# Side-chain replacements in a minibinder against a cyanobacterial lipoprotein

A tyrosine on a β-strand of the target, a lipoprotein from Cyanobacteriota, marked the binding site, offering both its backbone and its ring to a 71-residue minibinder. All structures and outcomes described here were computed, and none was measured in an experiment.

Target: MEPDSLPTEVILTYPRRSLGKINLDWTPQPGNYLNLEGQTYAVLERSHRYQYKLGGYQLQKIALYVQSAPNTADRSLYNGRWVVGDATCQFNAHSEIMRCAVNPDGPCDRCRHYEPSAAAG

Starting binder: SPENWKPLKIIIFYPSGVREVIYRQYDPDNEEAVPELIRRLLIELGIDPRLLDMQFNQFLGGSMFVLLTVN

Co-folded model of the target and the binder:
């Protein structure tokens, strides 16, 4: 199996358990975040194992060690940073402190003012 | 920049059961830094790279652990 199709094992560090293997089209690094089945995880450690086979080194295993993101409620990711509220909303301030001007106290779920943003797609 | 260099710990396991622990620092902005350190180390120790299994672990903050298992 070619290295670019090698699945990545995602391992929760506390409590220690595998969250399964996934195919990724990017290379998460320590400090990046992943969303898996609606949950967000912070990457703490990345591990690669190589073994010499058939005249060259073969990537044998990729593992990411992660922890649950500490405040997934009422926040979303914008450009790799947490912001208050729903960053997909046109009115979101993209701020770590301020949600928006139209519904500042939230929640964004079922918000009457919600409009999807067309920014960057 | 030397103030941005990160710790690198290398452990080598030999078939005899002997192990060596080597501490270095590396420039995280130079993608060739760790491979070059390992290449030079293998030459110094007379280790055939074809006989090695390698594991690389990268930690938050940029420190790195490398395990070299000589077969």
């Amino acid at each position: 199996m070619e290295p670019d199709s090698l699945p990545t094992e995602v391992i929760l560090t506390y409590p220690r358990r595998s969250l399964g293997k996934i195919n990724l089209d990017w290379t998460p690094q320590p400090g990046n975040y992943l969303n898996l089945e609606g949950q967000t995880y912070a990457v703490l450690e990345r591990s690669h194992r190589y073994q010499y086979k058939l005249g060259g080194y073969q990537l044998q295993k990729i593992a990411l060690y992660v922890q649950s993101a500490p405040n997934t409620a009422d926040r979303s990711l914008y450009n790799g940073r947490w912001v208050v509220g729903d960053a997909t909303c046109q009115f979101n301030a993209h701020s770590e402190i301020m949600r928006c001007a139209v519904n500042p106290d939230g929640p964004c779920d079922r918000c009457r003012h919600y409009e999807p943003s067309a920014a960057a797609g | 920049s030397p103030e941005n260099w990160k710790p690198l710990k290398i452990i080598i396991f030999y078939p005899s059961g002997v192990r060596e622990v080597i501490y270095r620092q590396y420039d995280p902005d130079n993608e060739e830094a760790v491979p070059e350190l390992i290449r030079r180390l293998l030459i110094e120790l007379g280790i055939d790279p074809r006989l090695l299994d390698m594991q690389f672990n990268q930690f938050l903050g940029g420190s790195m652990f490398v395990l070299l298992t000589v077969n």

That residue, target Tyr50, lay in a stretch from Leu44 to Tyr52 along which the binder's third strand and its adjoining loops ran. Target Pro30 flanked one end of this pairing and target Tyr57 the other. Each trial was built on, and compared with, the best design so far.

Trial 1. F56G removed the side chain of binder Phe56, a third-strand residue that rested against target Tyr50 and paired its backbone with target His48. The replacement was predicted to be severely damaging and was dropped. The binder could no longer be placed reliably, probably because glycine both gave up the packing and loosened the strand.

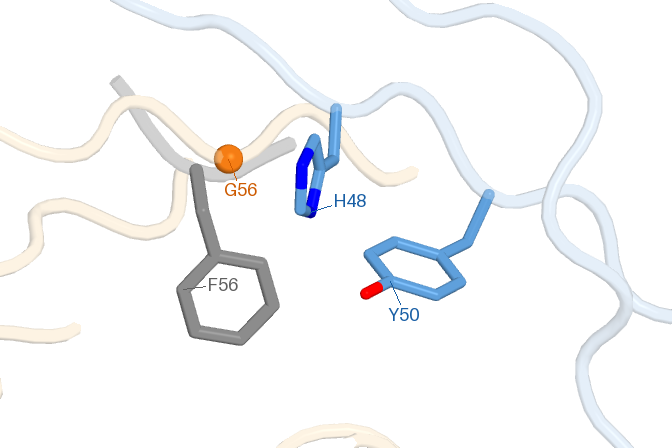
F56G is shown with the old side chain in gray, the new residue in orange and target His48 and Tyr50 in blue. Only one of the repeated predictions is pictured each time, with dashes for its possible hydrogen bonds; the discussion ignores those that don't recur across predictions.

Trial 2. F56T changed the same phenylalanine, while Q58L replaced a glutamine that touched target Pro30 and paired with the backbone of target Arg46. Computed binding went up sharply, and both replacements were carried forward. Those contacts persisted, and a backbone hydrogen bond linked binder Thr56 to target Ser47, which binder Asn57 released. Threonine favors strands and leucine suits a nonpolar proline ring, but their contributions were not separated.

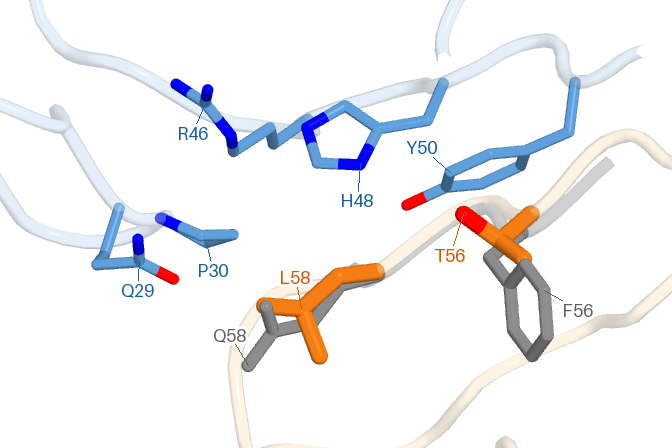
F56T and Q58L are shown with target Gln29, Pro30, Arg46, His48 and Tyr50.

Trial 3. Q55H and L58D altered strand residues lying against target Arg49 and Pro30, respectively. The pair was predicted to be neutral and was not retained. Both contacts survived, and in the binder's first helix Pro35 reached target Tyr50 while Arg39 met target Tyr52 and Tyr57. Binder position 58 apparently could accept a charge, at least in this combination.

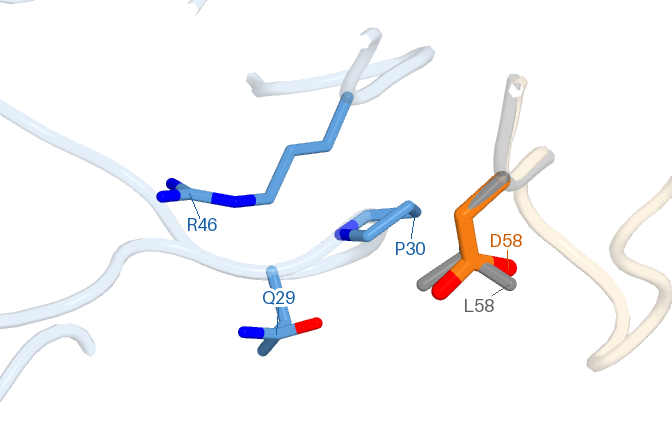
L58D is shown beside target Gln29, Pro30 and Arg46.

Trial 4. L42V shortened a helix residue that grazed target Tyr57, and L58Y replaced the leucine on target Pro30. The variant came out behind in the prediction and was set aside. Binder Val42 had no lasting target contact, and binder Tyr58 lay against target Arg46 and His48 instead of Pro30. Either change in packing could have contributed.

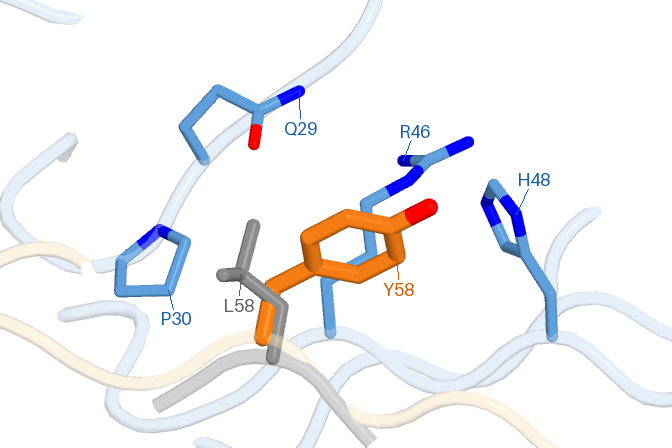
L58Y is shown with target Gln29, Pro30, Arg46 and His48.

Trial 5. T56E replaced the threonine that touched target Tyr50 and made backbone hydrogen bonds with target Ser47 and His48. Computed binding went down, so threonine stayed. Binder Glu56 kept the contacts with target His48 and Tyr50, while target Ser47 bonded to binder Asn57 instead. A flexible, charged side chain may have supported the strand less well than β-branched threonine.

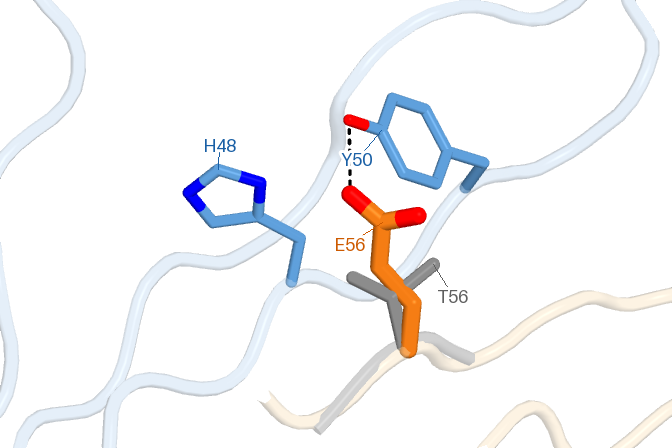
T56E is shown next to target His48 and Tyr50.

Trial 6. T56N exchanged that threonine, and N57D replaced an asparagine hydrogen-bonded to target Glu45. The result was far inferior by the score and was discarded. Binder Asn56 lost touch with target Tyr50, as did binder Gln55 with target Arg49. Binder Asp57 bonded to target Ser47 but put a negative charge beside target Glu45. Repulsion and lost packing were both plausible causes.

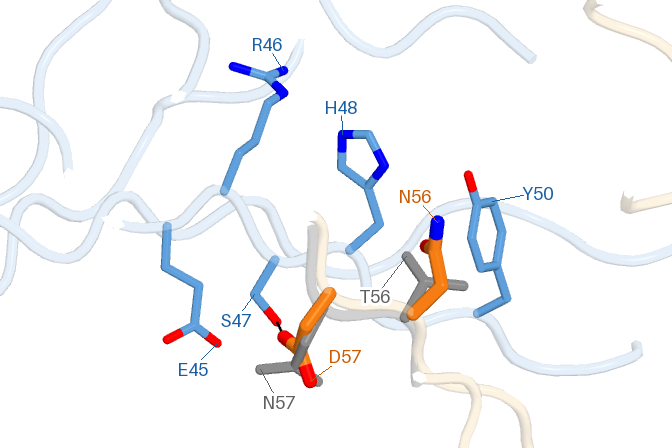
T56N and N57D are shown with target Glu45, Arg46, Ser47, His48 and Tyr50.

Trial 7. D53V replaced a strand aspartate in only marginal contact with target Tyr50 and Gln51. It was predicted to be tolerated, without gain, and was not kept. Binder Val53 settled against target Arg49 as binder Gln55 left it, suggesting an even exchange.

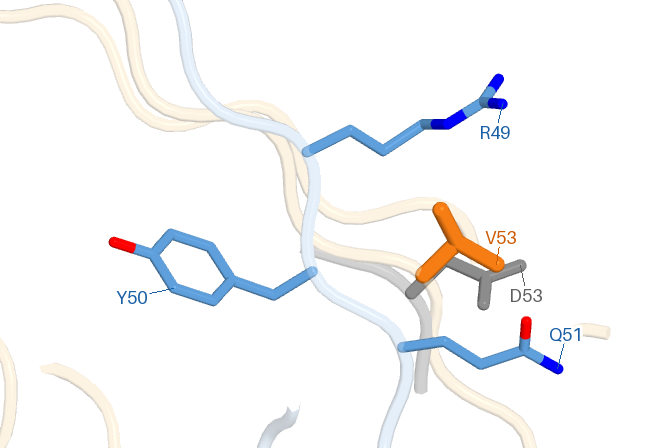
D53V is shown near target Arg49, Tyr50 and Gln51.

Trial 8. T56E, at the threonine beside target Tyr50, was combined with L60P, at a loop leucine that touched target Pro30 and Leu44 and bonded to the latter's backbone. The combination was predicted to be strongly deleterious and was dropped. No dependable bound arrangement emerged. T56E alone had cost less, so proline probably added to the damage, perhaps because it restricts the backbone and lacks an amide hydrogen.

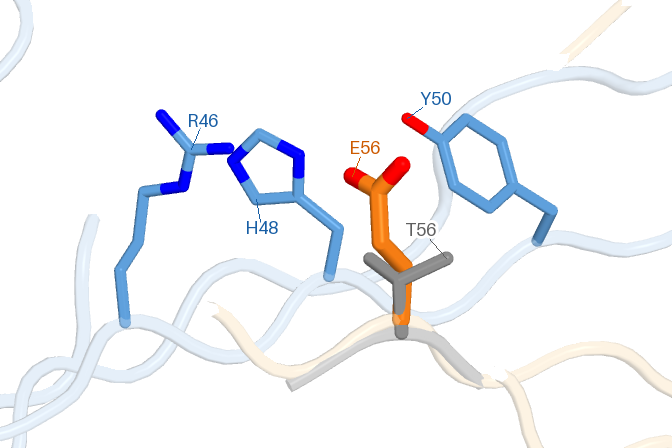
T56E is shown with target Arg46, His48 and Tyr50.

Trial 9. R50F changed a loop arginine resting on target Tyr52. M54W enlarged a strand methionine that paired with the backbone of target Tyr50 and nestled against target Tyr50 and Tyr57. This variant came out far behind in the prediction, and neither replacement was kept. Both new residues retained the same partners, so the contacts did not explain the loss.

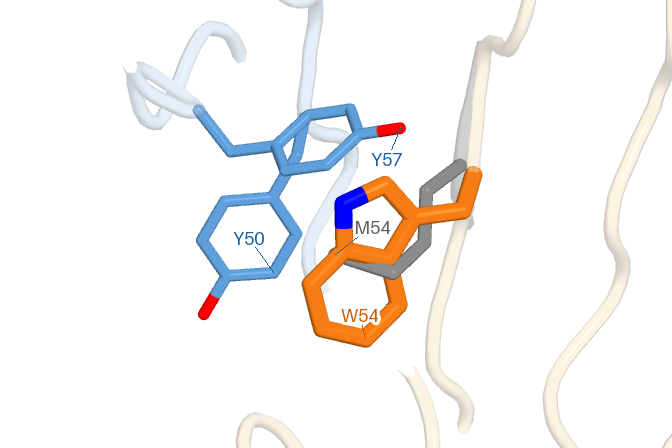
M54W is shown beside target Tyr50 and Tyr57.

Trial 10. M54I and T56E replaced the methionine and threonine that shared target Tyr50. Computed binding was essentially unchanged, and the best design so far stood. Binder Ile54 preserved the methionine's contacts, whereas binder Glu56 kept only its backbone pairing with target His48. Since T56E alone was unfavorable, isoleucine appeared to compensate, possibly through its preference for strands.

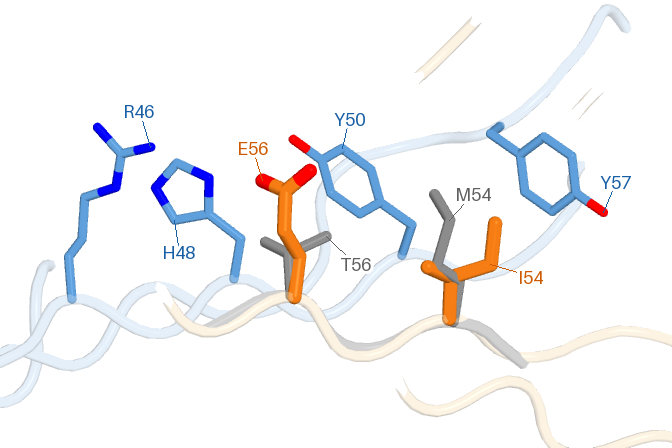
M54I and T56E are shown with target Arg46, His48, Tyr50 and Tyr57.

Trial 11. L58Y alone replaced the leucine lying on target Pro30. It was predicted to be advantageous and was carried forward. Binder Tyr58 spanned target Pro30, Arg46 and His48, although binder Thr56 lost its bond to target Ser47. In the binder helix, Glu31 formed a salt bridge with target Arg46, and Pro35 and Arg39 met target Tyr50 and Tyr52, respectively. The broader interface probably accounted for the gain, and the result implicated L42V in the loss in trial 4.

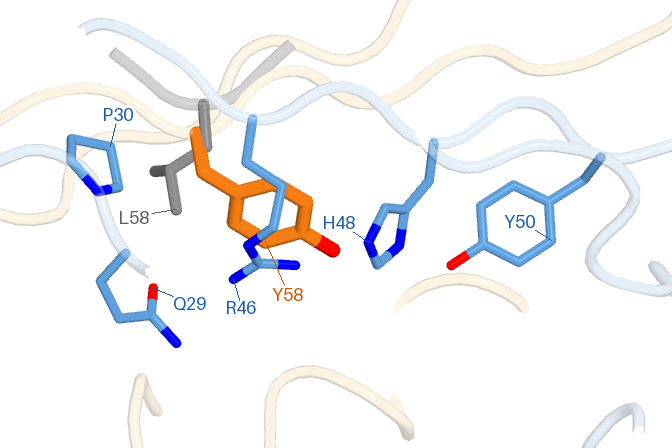
L58Y is shown among target Gln29, Pro30, Arg46, His48 and Tyr50.

Trial 12. L42P replaced the helix leucine now touching target Tyr57, and Y58F removed the hydroxyl from the ring spanning target Pro30, Arg46 and His48. The variant came out level in the prediction and was not adopted. Binder Pro42 still reached target Tyr57, but of those ring contacts binder Phe58 kept only target Pro30. The helix contacts gained in trial 11 disappeared, perhaps offset by binder Ile38 meeting target Tyr50 and Tyr57 and binder Leu60 meeting target Leu44.

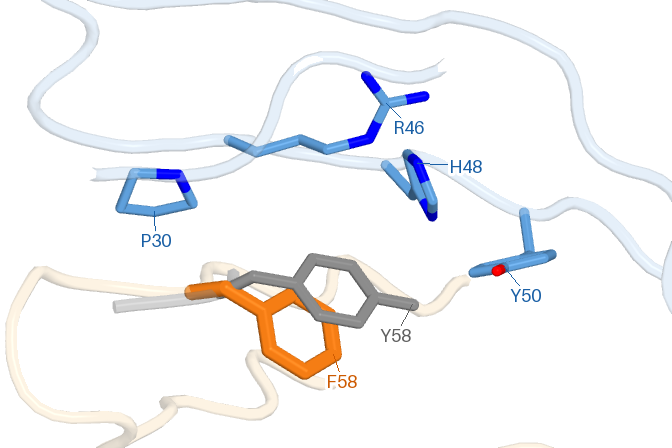
Y58F is shown with target Pro30, Arg46, His48 and Tyr50.

Trial 13. D53E lengthened the aspartate that brushed target Tyr50 and Gln51, and T56E replaced the threonine engaging target His48 and Tyr50. Computed binding went down steeply, and both were discarded. The binder adopted a different placement in which neither glutamate held a stable target contact. The strand pairing may have been disrupted, though neither replacement could be blamed alone.

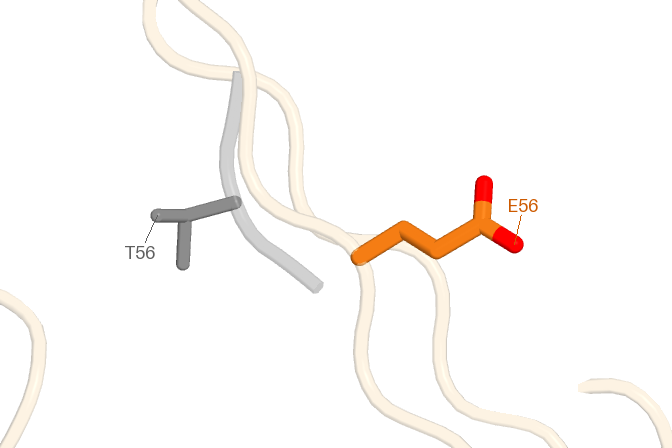
T56E is shown with the old binder laid onto the new pose and no target residue near enough to draw.

Trial 14. Y58L restored leucine in place of the tyrosine on target Pro30, Arg46 and His48, and F65R replaced a fourth-strand phenylalanine with no persistent target contact. The variant was superior by the score and became the best design so far. Binder Leu58 touched target Pro30 and Arg46, and binder Leu60 gained target Leu44, while binder Asn57 lost some packing. Only F65R distinguished this design from that of trial 2, which pointed to a benefit from the arginine. Any such effect was presumably indirect, as binder Arg65 did not steadily engage the target either.

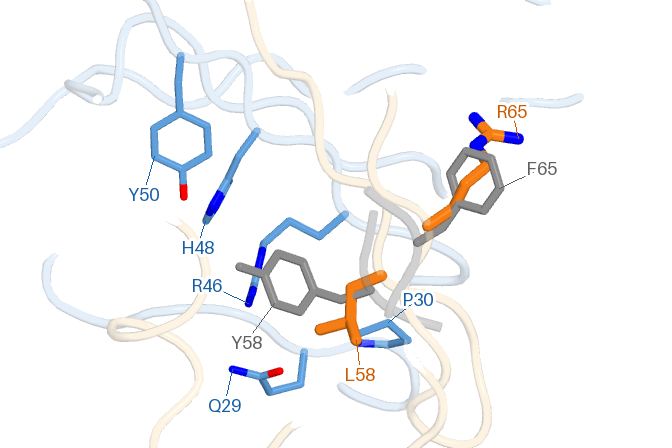
Y58L and F65R are shown with target Gln29, Pro30, Arg46, His48 and Tyr50.

Trial 15. Q55E placed a charge where glutamine had leaned on and hydrogen-bonded to target Arg49. The replacement was predicted to be neutral and was not retained. Binder Glu55 formed a salt bridge with target Arg49 and a hydrogen bond to target Ser47. The cost of drawing charged groups out of water may have cancelled the attraction.

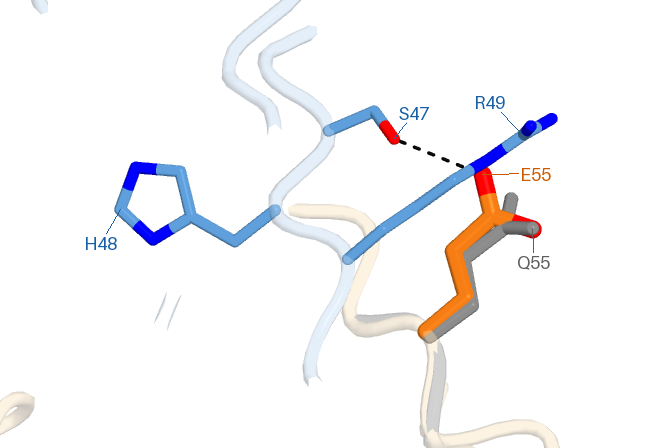
Q55E is shown beside target Ser47, His48 and Arg49.

Trial 16. E31R reversed the charge of the helix glutamate bridging to target Arg46, and L52R replaced a strand leucine joined to target Tyr57 by a backbone hydrogen bond. The pair was predicted to be highly damaging and was dropped. The binder shifted, neither arginine found a steady partner, and binder Pro35 and Arg39 left the target tyrosines. Repulsion from target Arg46 and disturbed packing around binder position 52 were both possible reasons.

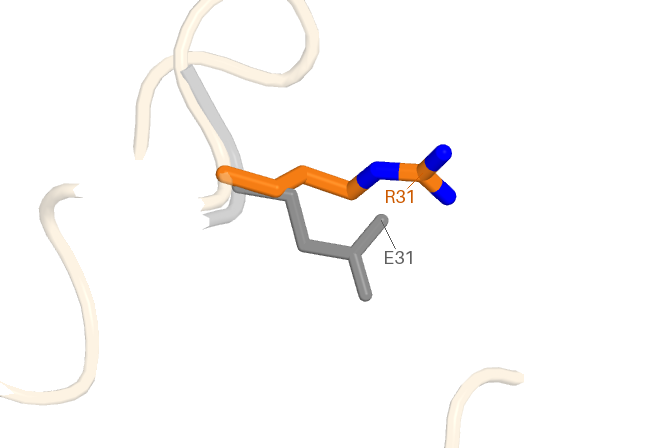
E31R is shown with the old binder superposed on the new pose and no target residue within drawing range.

Trial 17. L52Y replaced the same leucine, and M54W the methionine against target Tyr50 and Tyr57. The variant was inferior by the score and was not kept. Both aromatic residues preserved the earlier contacts. Further along, binder Thr56 gained hydrogen bonds, but binder Gln55 lost target Arg49 and binder Leu60 lost target Leu44. The added bulk may have changed how the strand sat.

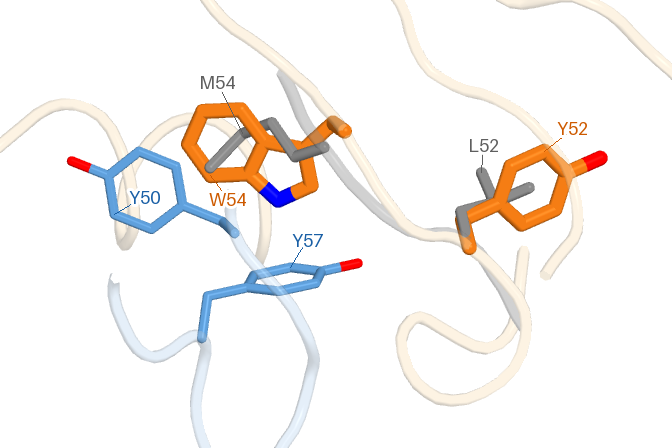
L52Y and M54W are shown with target Tyr50 and Tyr57.

The best design overall came from trial 14. It carried F56T, Q58L and F65R, had a confidently modelled interface, and came out far ahead of the starting binder in the prediction.

Final binder: SPENWKPLKIIIFYPSGVREVIYRQYDPDNEEAVPELIRRLLIELGIDPRLLDMQTNLFLGGSMRVLLTVN

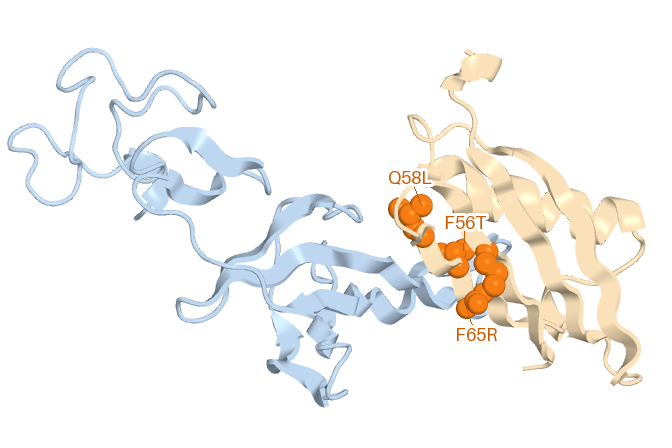
The final complex is shown with the target in pale blue, the binder in pale orange and the side chains that differ from the start as orange spheres.

Against this target, the predictions favored a binder strand whose positions 54, 56 and 58 paired with the backbones of target Tyr50, His48 and Arg46. The preferred binder side chains were methionine or isoleucine at 54, threonine at 56, and leucine or tyrosine at 58 near target Pro30. Neutral asparagine at 57 faced target Glu45, and leucines at 52 and 60 held the ends. The binder helix added Glu31 opposite target Arg46, with Pro35, Arg39 and Leu42 covering the target tyrosines. Arginine was favored at binder position 65, outside the direct contacts, and positions 53 and 55 allowed some variety, with no predicted gain from a salt bridge at 55.

The predictions disfavored glycine or glutamate at binder position 56 and, by comparison between variants, proline at 60 and valine at 42. Tryptophan at 54, aspartate at 57 and arginine at 31 or 52 also appeared best avoided, although each was tested only alongside another replacement.